Q: The target is the specificity subunit (subunit S) of a bacterial restriction endonuclease, possibly one domain of it. The binder is a 65-residue minibinder.
Target sequence: MFGNPVSNNKGWNTLPIKDVAPESPSIEKQTGKVWILNLDMIESNTGKVVEKVFENDSNLLSVAPFDEGNVLYSKLRPYLNKVVIPDGKGYATTELVPLRPNQELLNLTFFSHLLRGDDFVTYANSISTGTKMPRMPLNDLRKFQCILPPIEKQNEFEEIAHQADKS
Starting binder: ETERERNIRIVRRRLDNTKEWLEDFKADDAAAGEDGTPESKEFTQKFRNDVALFQGMLARLLAAQ

The predicted pose of the binder on its target:
Amino acid sequence: MFGNPVSNNKGWNTLPIKDVAPESPSIEKQTGKVWILNLDMIESNTGKVVEKVFENDSNLLSVAPFDEGNVLYSKLRPYLNKVVIPDGKGYATTELVPLRPNQELLNLTFFSHLLRGDDFVTYANSISTGTKMPRMPLNDLRKFQCILPPIEKQNEFEEIAHQADKS
Amino acid sequence: ETERERNIRIVRRRLDNTKEWLEDFKADDAAAGEDGTPESKEFTQKFRNDVALFQGMLARLLAAQ
């Protein structure tokens, strides 16, 4: 149990997201059949992709590449709570921010669950701009002080989360 | 439905949603007086690029018969 990660009521050490999980799209060239992922393909609250669409010609893509080391955070309509760790490589449309945790400090699964947690979703929604299309301001995302419990505790959390997914 | 028909349905829905998001974003920025800012123009252009992506995908799916 890590407490409230927004208020940091347990007093964990922190680093801003821009430092510990910067926006870092994949640098790998993708050819052939490429996965296109947008917000509509992600299930709210669960971290699951529910639809996949592929395109056969990567030269027609002008979107952000991603890989399995990313957490894709949707900055649009934060109340929908759409965050995913991709299970392959692809290209994400504009609304998805490809964050890359430094896994020496920040476990990928732990970070995904932090961003999907009620406290963070409430925070993101409270600072959103726009009425018809509320959006999380990127600068506030980058400056967010991400809690950094000991990596061993984060890894224990990941094991528990994987067991819960099986039931 | 065939896989081609399914993909057309999915891509058409995503195209329609992306156009709606673009218009909602523009309306919000206009209401806030921000529709002329460099940040608003950049984000709007990124959404237009997404619309073009899905338009191209749809056109290729329709042409593949």
How does the starting design sit?

A: Two binder helices line the interface. On helix 1, the binder's Ile10 rests against the target's Glu51 and Val53, Arg13 and Arg14 pair with Glu51, Trp21 covers Leu39, Asp40 and Met133, and Asp28 hydrogen-bonds the target backbone at Thr131 to Met133. On helix 2, the binder's Phe43 and Phe47 meet Leu76, Asp50 bonds to Thr94, Phe54 fills a space beside Ile36, Asn38 and Thr93, and Arg60 pairs with Glu55. Structures and binding effects alike are computed, not measured, and may be mistaken.

Q: Take A27G first, near the end of helix 1. What does that substitution do?

A: The mutant scores level with the starting design, which stays the incumbent. The binder's Ala27 only grazes the target's Lys132, and Gly27 has no lasting contact. A methyl group with so little to hold probably costs little when removed.

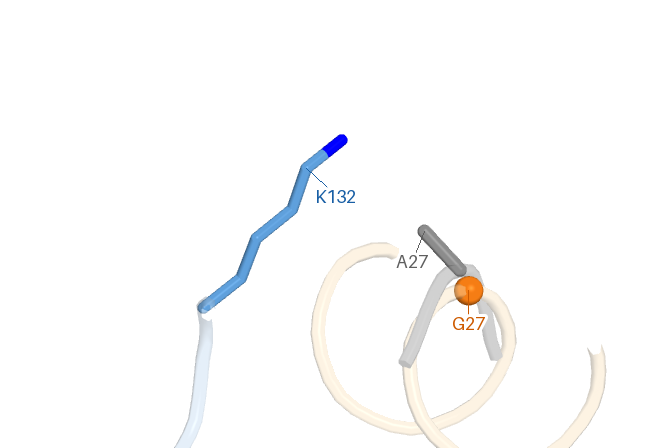
Close-up of A27G beside the target's Lys132, with the old side chain gray, the new one orange and the target residue blue. In every panel, a dashed line is a polar contact in that particular model; some don't hold up in repeat predictions, and the text doesn't count them.

Q: And D50S, on helix 2, where the binder's Asp50 faces the target's Thr93 and Thr94?

A: Predicted affinity holds about steady, and the incumbent is unchanged. Asp50 hydrogen-bonds Thr94, both side chain and backbone, but it also sits near the target's Glu95, another negative charge. Ser50 makes only slight contact with the two threonines. Relief from the like charge may offset the lost bonds.

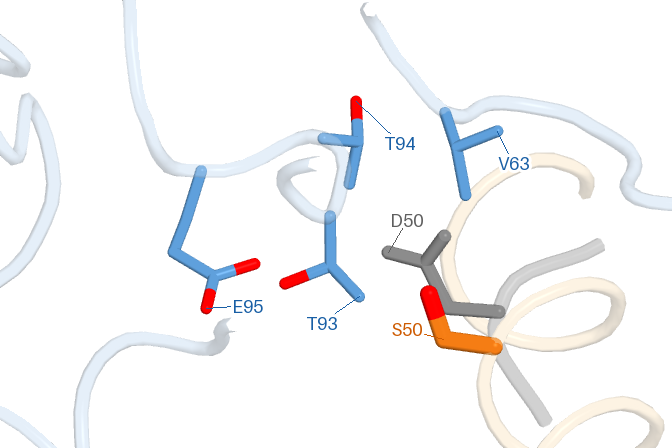
Close-up of D50S with the target's Val63, Thr93, Thr94 and Glu95.

Q: Next comes a triple mutant, D28T/F54M/R60Y. It alters the acid at the target's 131–133 backbone, the aromatic beside Ile36 and the arginine paired with Glu55. How does it fare?

A: It falls far below the incumbent, which remains the starting design. The model finds no dependable placement for this mutant, so its new contacts can't be read. The acid's backbone bonds, the phenylalanine's packing and the arginine's charge pair are all put at risk together, and the result can't be assigned to any one substitution.

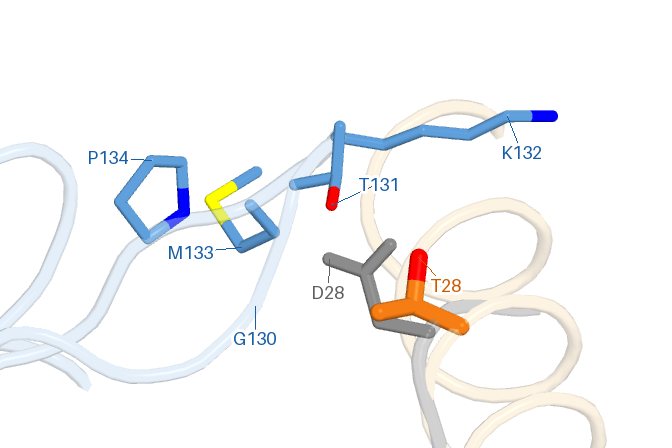
Close-up of D28T, laid onto the earlier design's pose, with the target's Gly130, Thr131, Lys132, Met133 and Pro134.

Q: What about I10Q/D24N/R60F? Here the binder's Ile10 lies on Glu51 and Val53, Asp24 pairs with the target's Arg77, and Arg60 again faces Glu55.

A: This mutant also underperforms in silico by a wide margin, so the incumbent stands. Again no trustworthy pose emerges. One greasy contact and two charge pairs are altered at once; losing them could plausibly hurt, but the share of each is unknown.

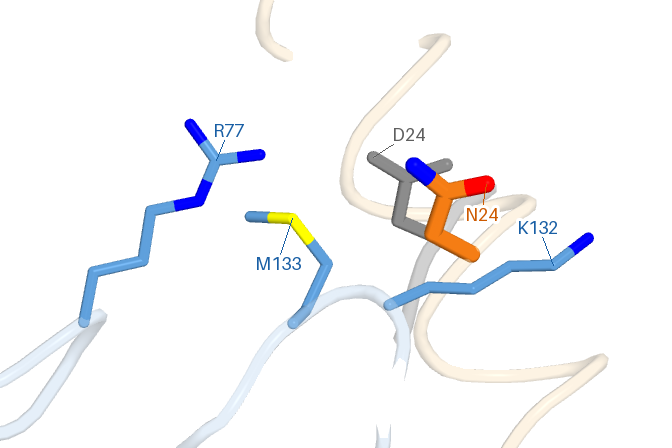
Close-up of D24N with the target's Arg77, Lys132 and Met133.

Q: Now F25Y alone. The binder's Phe25, on helix 1, lies against the target's Arg135. What does adding a hydroxyl do?

A: It is predicted to boost binding, and F25Y is carried forward as the new incumbent. Tyr25 keeps its contact with Arg135, adds a hydrogen bond to it, and also reaches the target's Leu76 and Met133. A ring that keeps its bulk while gaining a polar group probably suits this mixed patch.

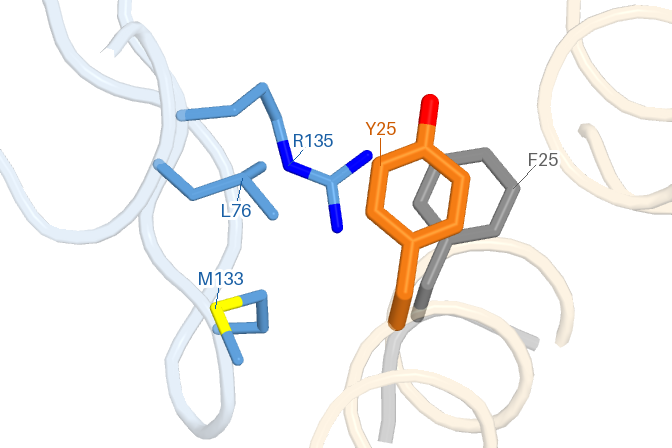
Close-up of F25Y with the target's Leu76, Met133 and Arg135.

Q: On that background, consider R13K/N49T/M57K. Arg13 pairs with the target's Glu51, Asn49 hydrogen-bonds Ser62, and Met57 lies against Val53 and Glu55.

A: Predicted affinity falls heavily, and F25Y stays the incumbent. The binder shifts on the target: Lys13 loses its steady partner, Thr49 bonds to the backbone of Leu61 instead, and Lys57 pairs with Glu51. Ile10 also leaves Glu51 and Val53. The new charge pair evidently doesn't compensate, though the three substitutions can't be separated.

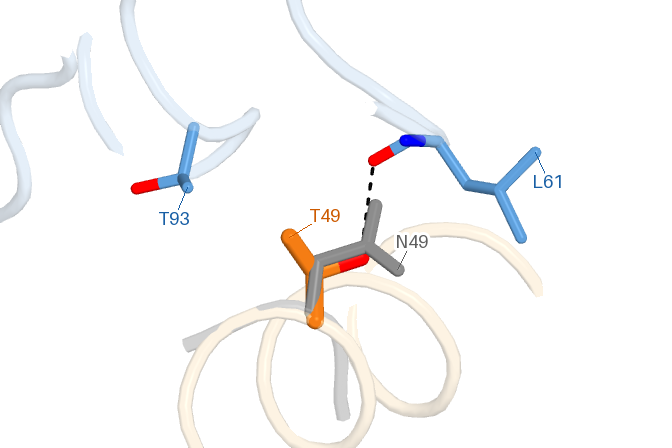
Close-up of N49T, with the old binder laid onto the new pose, beside the target's Leu61 and Thr93.

Q: How does R6D/F43R/L53F compare? Arg6 barely meets the target's Lys52, Phe43 sits on Lys75 and Thr94, and Leu53 touches Leu60.

A: The mutant scores far below the incumbent, which is kept. Its placement is too uncertain to show what the new side chains do. Arg43 would put a positive charge near the target's Lys75, a possible source of repulsion, but the other two substitutions may matter as much.

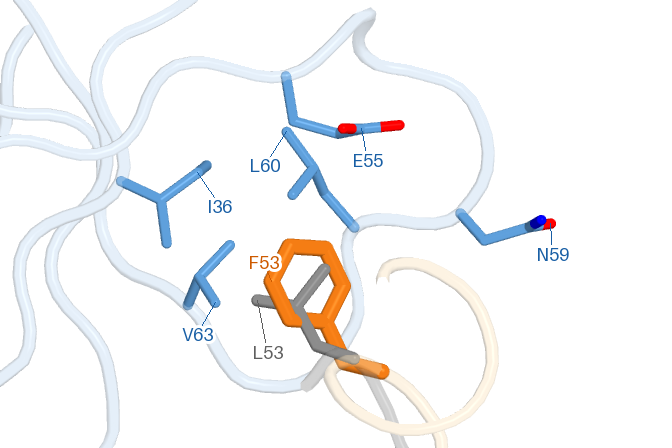
Close-up of L53F with the target's Ile36, Glu55, Asn59, Leu60 and Val63.

Q: And Y25V/D28L/K46R? This changes the new tyrosine, the acid at the 131–133 backbone, and a lysine whose own backbone bonds to the target's Thr94.

A: It is predicted to diminish binding severely, so the incumbent remains. Val25 and Leu28 each keep only a faint touch on the target's Arg135, while Arg46 holds the same Thr94 contacts as Lys46 did. The loss of polar and charged contacts at 25 and 28 is the likelier cause, though the two can't be told apart.

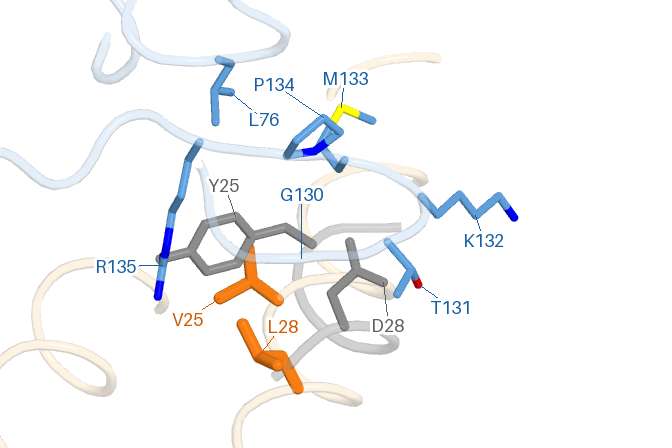
Close-up of Y25V and D28L with the target's Leu76, Gly130, Thr131, Lys132, Met133, Pro134 and Arg135.

Q: Try L53H by itself, then. Leu53 is on helix 2, against the target's Leu60.

A: This substitution underperforms in silico by a large margin, and F25Y is still the incumbent. His53 actually keeps Leu60, adds Ile36 and hydrogen-bonds the backbone of Asn59. Elsewhere, Tyr25 loses Leu76 and Lys46 loses its backbone bond to Thr94. A polar ring may fit poorly among greasy neighbors, but the local contacts don't explain so large a drop.

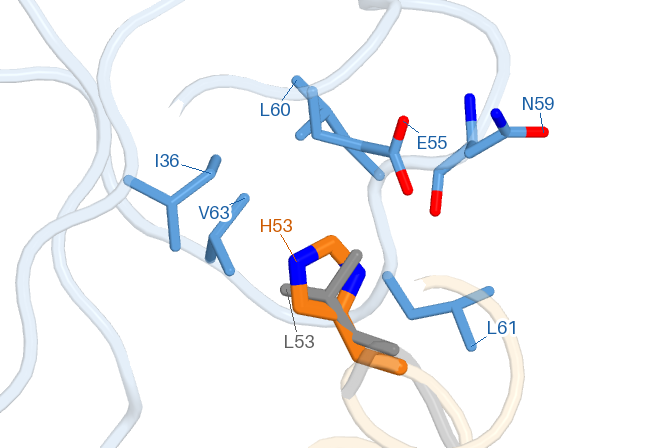
Close-up of L53H with the target's Ile36, Glu55, Asn59, Leu60, Leu61 and Val63.

Q: What of F54L, one greasy side chain for another, beside the target's Ile36, Asn38 and Thr93?

A: Predicted affinity falls sharply, leaving the incumbent in place. Leu54 makes no lasting contact with any of those three residues, and nearby contacts from the binder's Leu53 and Arg60 go too. The smaller side chain, lacking an aromatic ring, probably can't fill the space that Phe54 occupies.

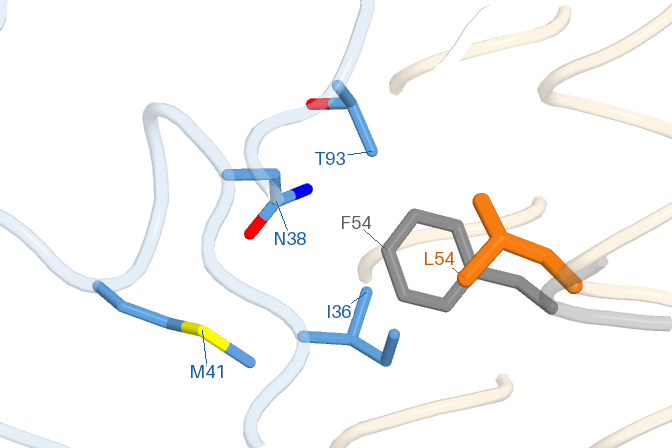
Close-up of F54L with the target's Ile36, Asn38, Met41 and Thr93.

Q: And D28Q alone? Glutamine can still form hydrogen bonds, but it has no charge.

A: It scores far below the incumbent, which doesn't change. Gln28 still bonds to the target's backbone at Thr131 and Met133, but it loses the bond at Lys132 and the charge pair with Arg135. A negative charge beside these two basic residues is probably part of what Asp28 supplies.

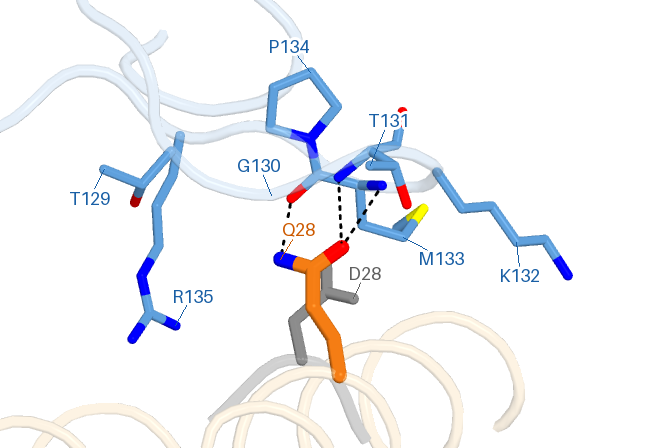
Close-up of D28Q with the target's Thr129, Gly130, Thr131, Lys132, Met133, Pro134 and Arg135.

Q: Next is V11R/Y25W/D28N. Val11 only brushes the target's Val53, and the other two positions are now familiar.

A: The mutant is predicted to bind far more weakly, so the incumbent holds. Arg11 gains a charge pair with the target's Glu55, but Trp25 touches only Arg135, and Asn28 keeps just one backbone bond, at Thr131. The lost charge at 28 fits the decline, though the combination doesn't prove it.

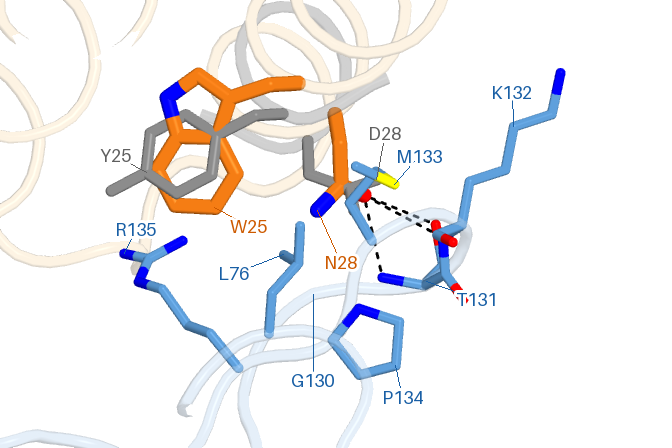
Close-up of Y25W and D28N with the target's Leu76, Gly130, Thr131, Lys132, Met133, Pro134 and Arg135.

Q: Now R14S. The binder's Arg14 pairs with two target acids, Asp40 and Glu51, and lies against Met41. What happens when it becomes a small, neutral serine?

A: The mutant outperforms the incumbent in silico and replaces it, so R14S joins F25Y. Ser14 gives up both charge pairs and keeps a hydrogen bond to Asp40. Elsewhere, the binder's Thr18 gains a bond to Asn38 and Val11 settles on Val53, while Tyr25 loses Leu76 and Met133. These contacts don't clearly account for the gain.

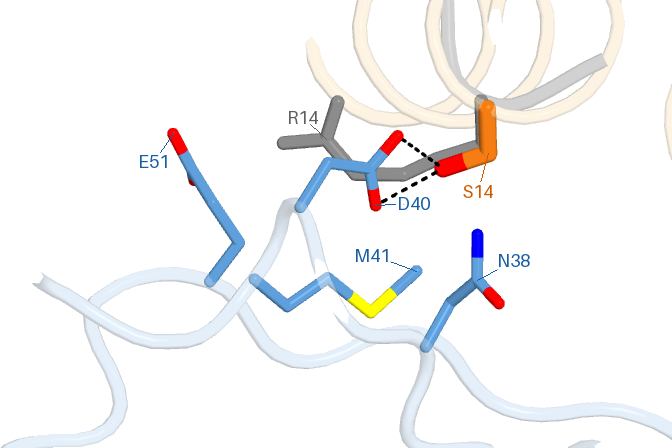
Close-up of R14S with the target's Asn38, Asp40, Met41 and Glu51.

Q: Does R13T/D24F/A27V change anything? It removes the partners of the target's Glu51 and Arg77, and adds a little bulk at 27.

A: Overall, it comes out about even, and the incumbent stays. Thr13 only grazes Asp40, and Val27 touches Lys132 as lightly as Ala27 did. Phe24 drops the charge pair with Arg77 but still lies on Lys132 and Met133, which may soften the loss. Opposing effects could also be hidden in the sum.

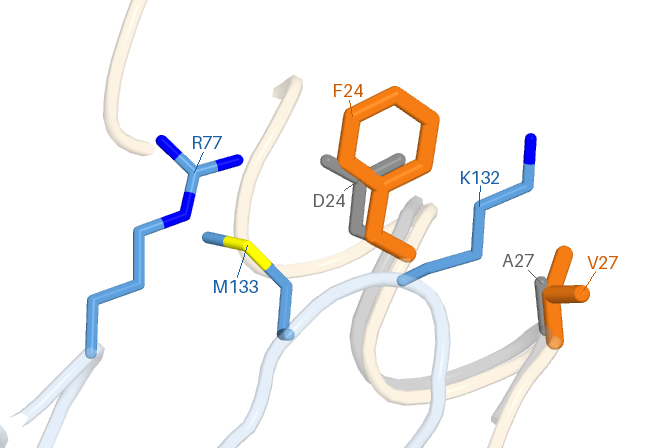
Close-up of D24F and A27V with the target's Arg77, Lys132 and Met133.

Q: How about D35E, in the loop between the helices?

A: Predicted affinity is essentially unmoved, with no change of incumbent. Neither Asp35 nor Glu35 has a steady contact with the target, and the charge is the same, so a flat result is unsurprising.

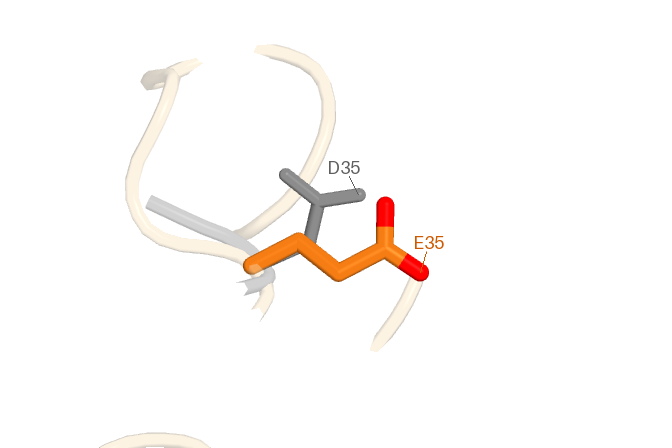
Close-up of D35E, where no target residue is close enough to be drawn.

Q: Then N7S/D29E/F43Q. Asn7 skims the target's Lys52 and Val53, Asp29 pairs with Arg135, and Phe43 now barely meets Lys75.

A: This mutant scores above the incumbent, and all three substitutions are carried forward with F25Y and R14S. Ser7 and Glu29 have no steady target contact, while Gln43 hydrogen-bonds the target's Thr94 and Glu95. That polar match may help, but no mutant tests it alone.

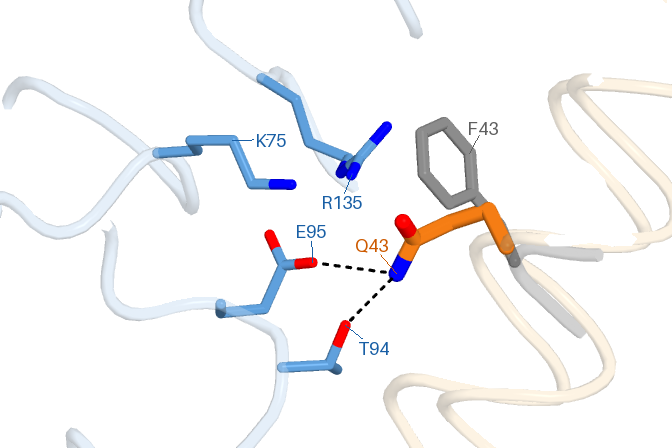
Close-up of F43Q with the target's Lys75, Thr94, Glu95 and Arg135.

Q: And R13I/D50E/F54L, on this newest background?

A: Predicted affinity falls, plainly but not drastically, so the incumbent is retained. Ile13 barely meets Asp40. Glu50 bonds to Asn38 and Thr93 but stays close to the like-charged Glu95. Leu54 again has no lasting contact, where Phe54 touches Ile36, Asn38, Met41 and Thr93. That lost packing is a likely contributor, not an isolated cause.

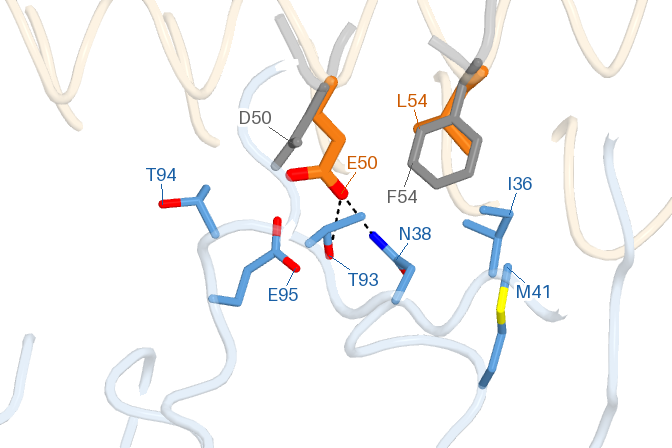
Close-up of D50E and F54L with the target's Ile36, Asn38, Met41, Thr93, Thr94 and Glu95.

Q: Which design is best overall?

A: The one carrying N7S/R14S/F25Y/D29E/F43Q, which is predicted to bind far better than the starting design.
Final binder: ETERERSIRIVRRSLDNTKEWLEDYKADEAAAGEDGTPESKEQTQKFRNDVALFQGMLARLLAAQ

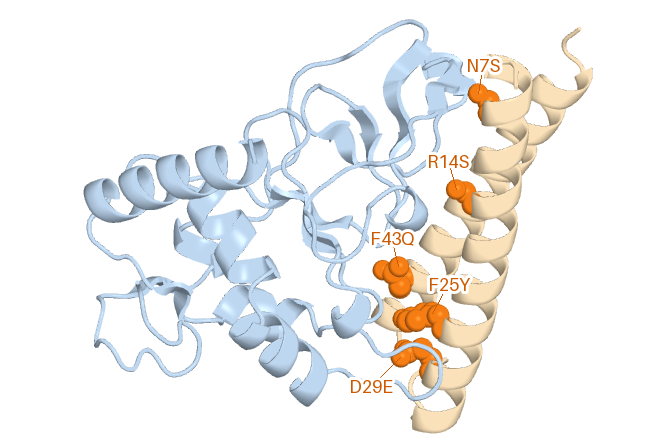
The whole final complex, with the target pale blue, the binder pale orange, and the side chains that differ from the start shown as orange spheres.

Q: So what does this target want from a binder?

A: The predictions most clearly favor an acid at binder position 28, where Asp28 meets the target's 131–133 backbone beside Lys132 and Arg135. Glutamine alone does far worse there, and the mutants with threonine, leucine or asparagine fall too. Position 54 favors phenylalanine against Ile36, Asn38, Met41 and Thr93: leucine fails alone, and both leucine and methionine appear in losing combinations. Position 53 favors leucine near Leu60. Histidine does poorly alone, while phenylalanine is tested only in company.

At 25, tyrosine is favored over phenylalanine beside Met133 and Arg135; valine and tryptophan appear only in losing combinations. At 14, a small polar serine near Asp40 is favored over arginine, so more charge pairs don't guarantee a better prediction. Glutamine at 43, facing Thr94 and Glu95, is promising but unproven by itself.

Positions 27 and 35 look forgiving, as does 50 when serine replaces aspartate. Ile10, Met57 and Arg60 are best kept for now, since every mutant that changes them falls, though always with other substitutions. Positions 13 and 24 remain unsettled, with mixed results in combinations. The main things to avoid are neutralizing position 28, shrinking position 54 and placing a polar ring at 53.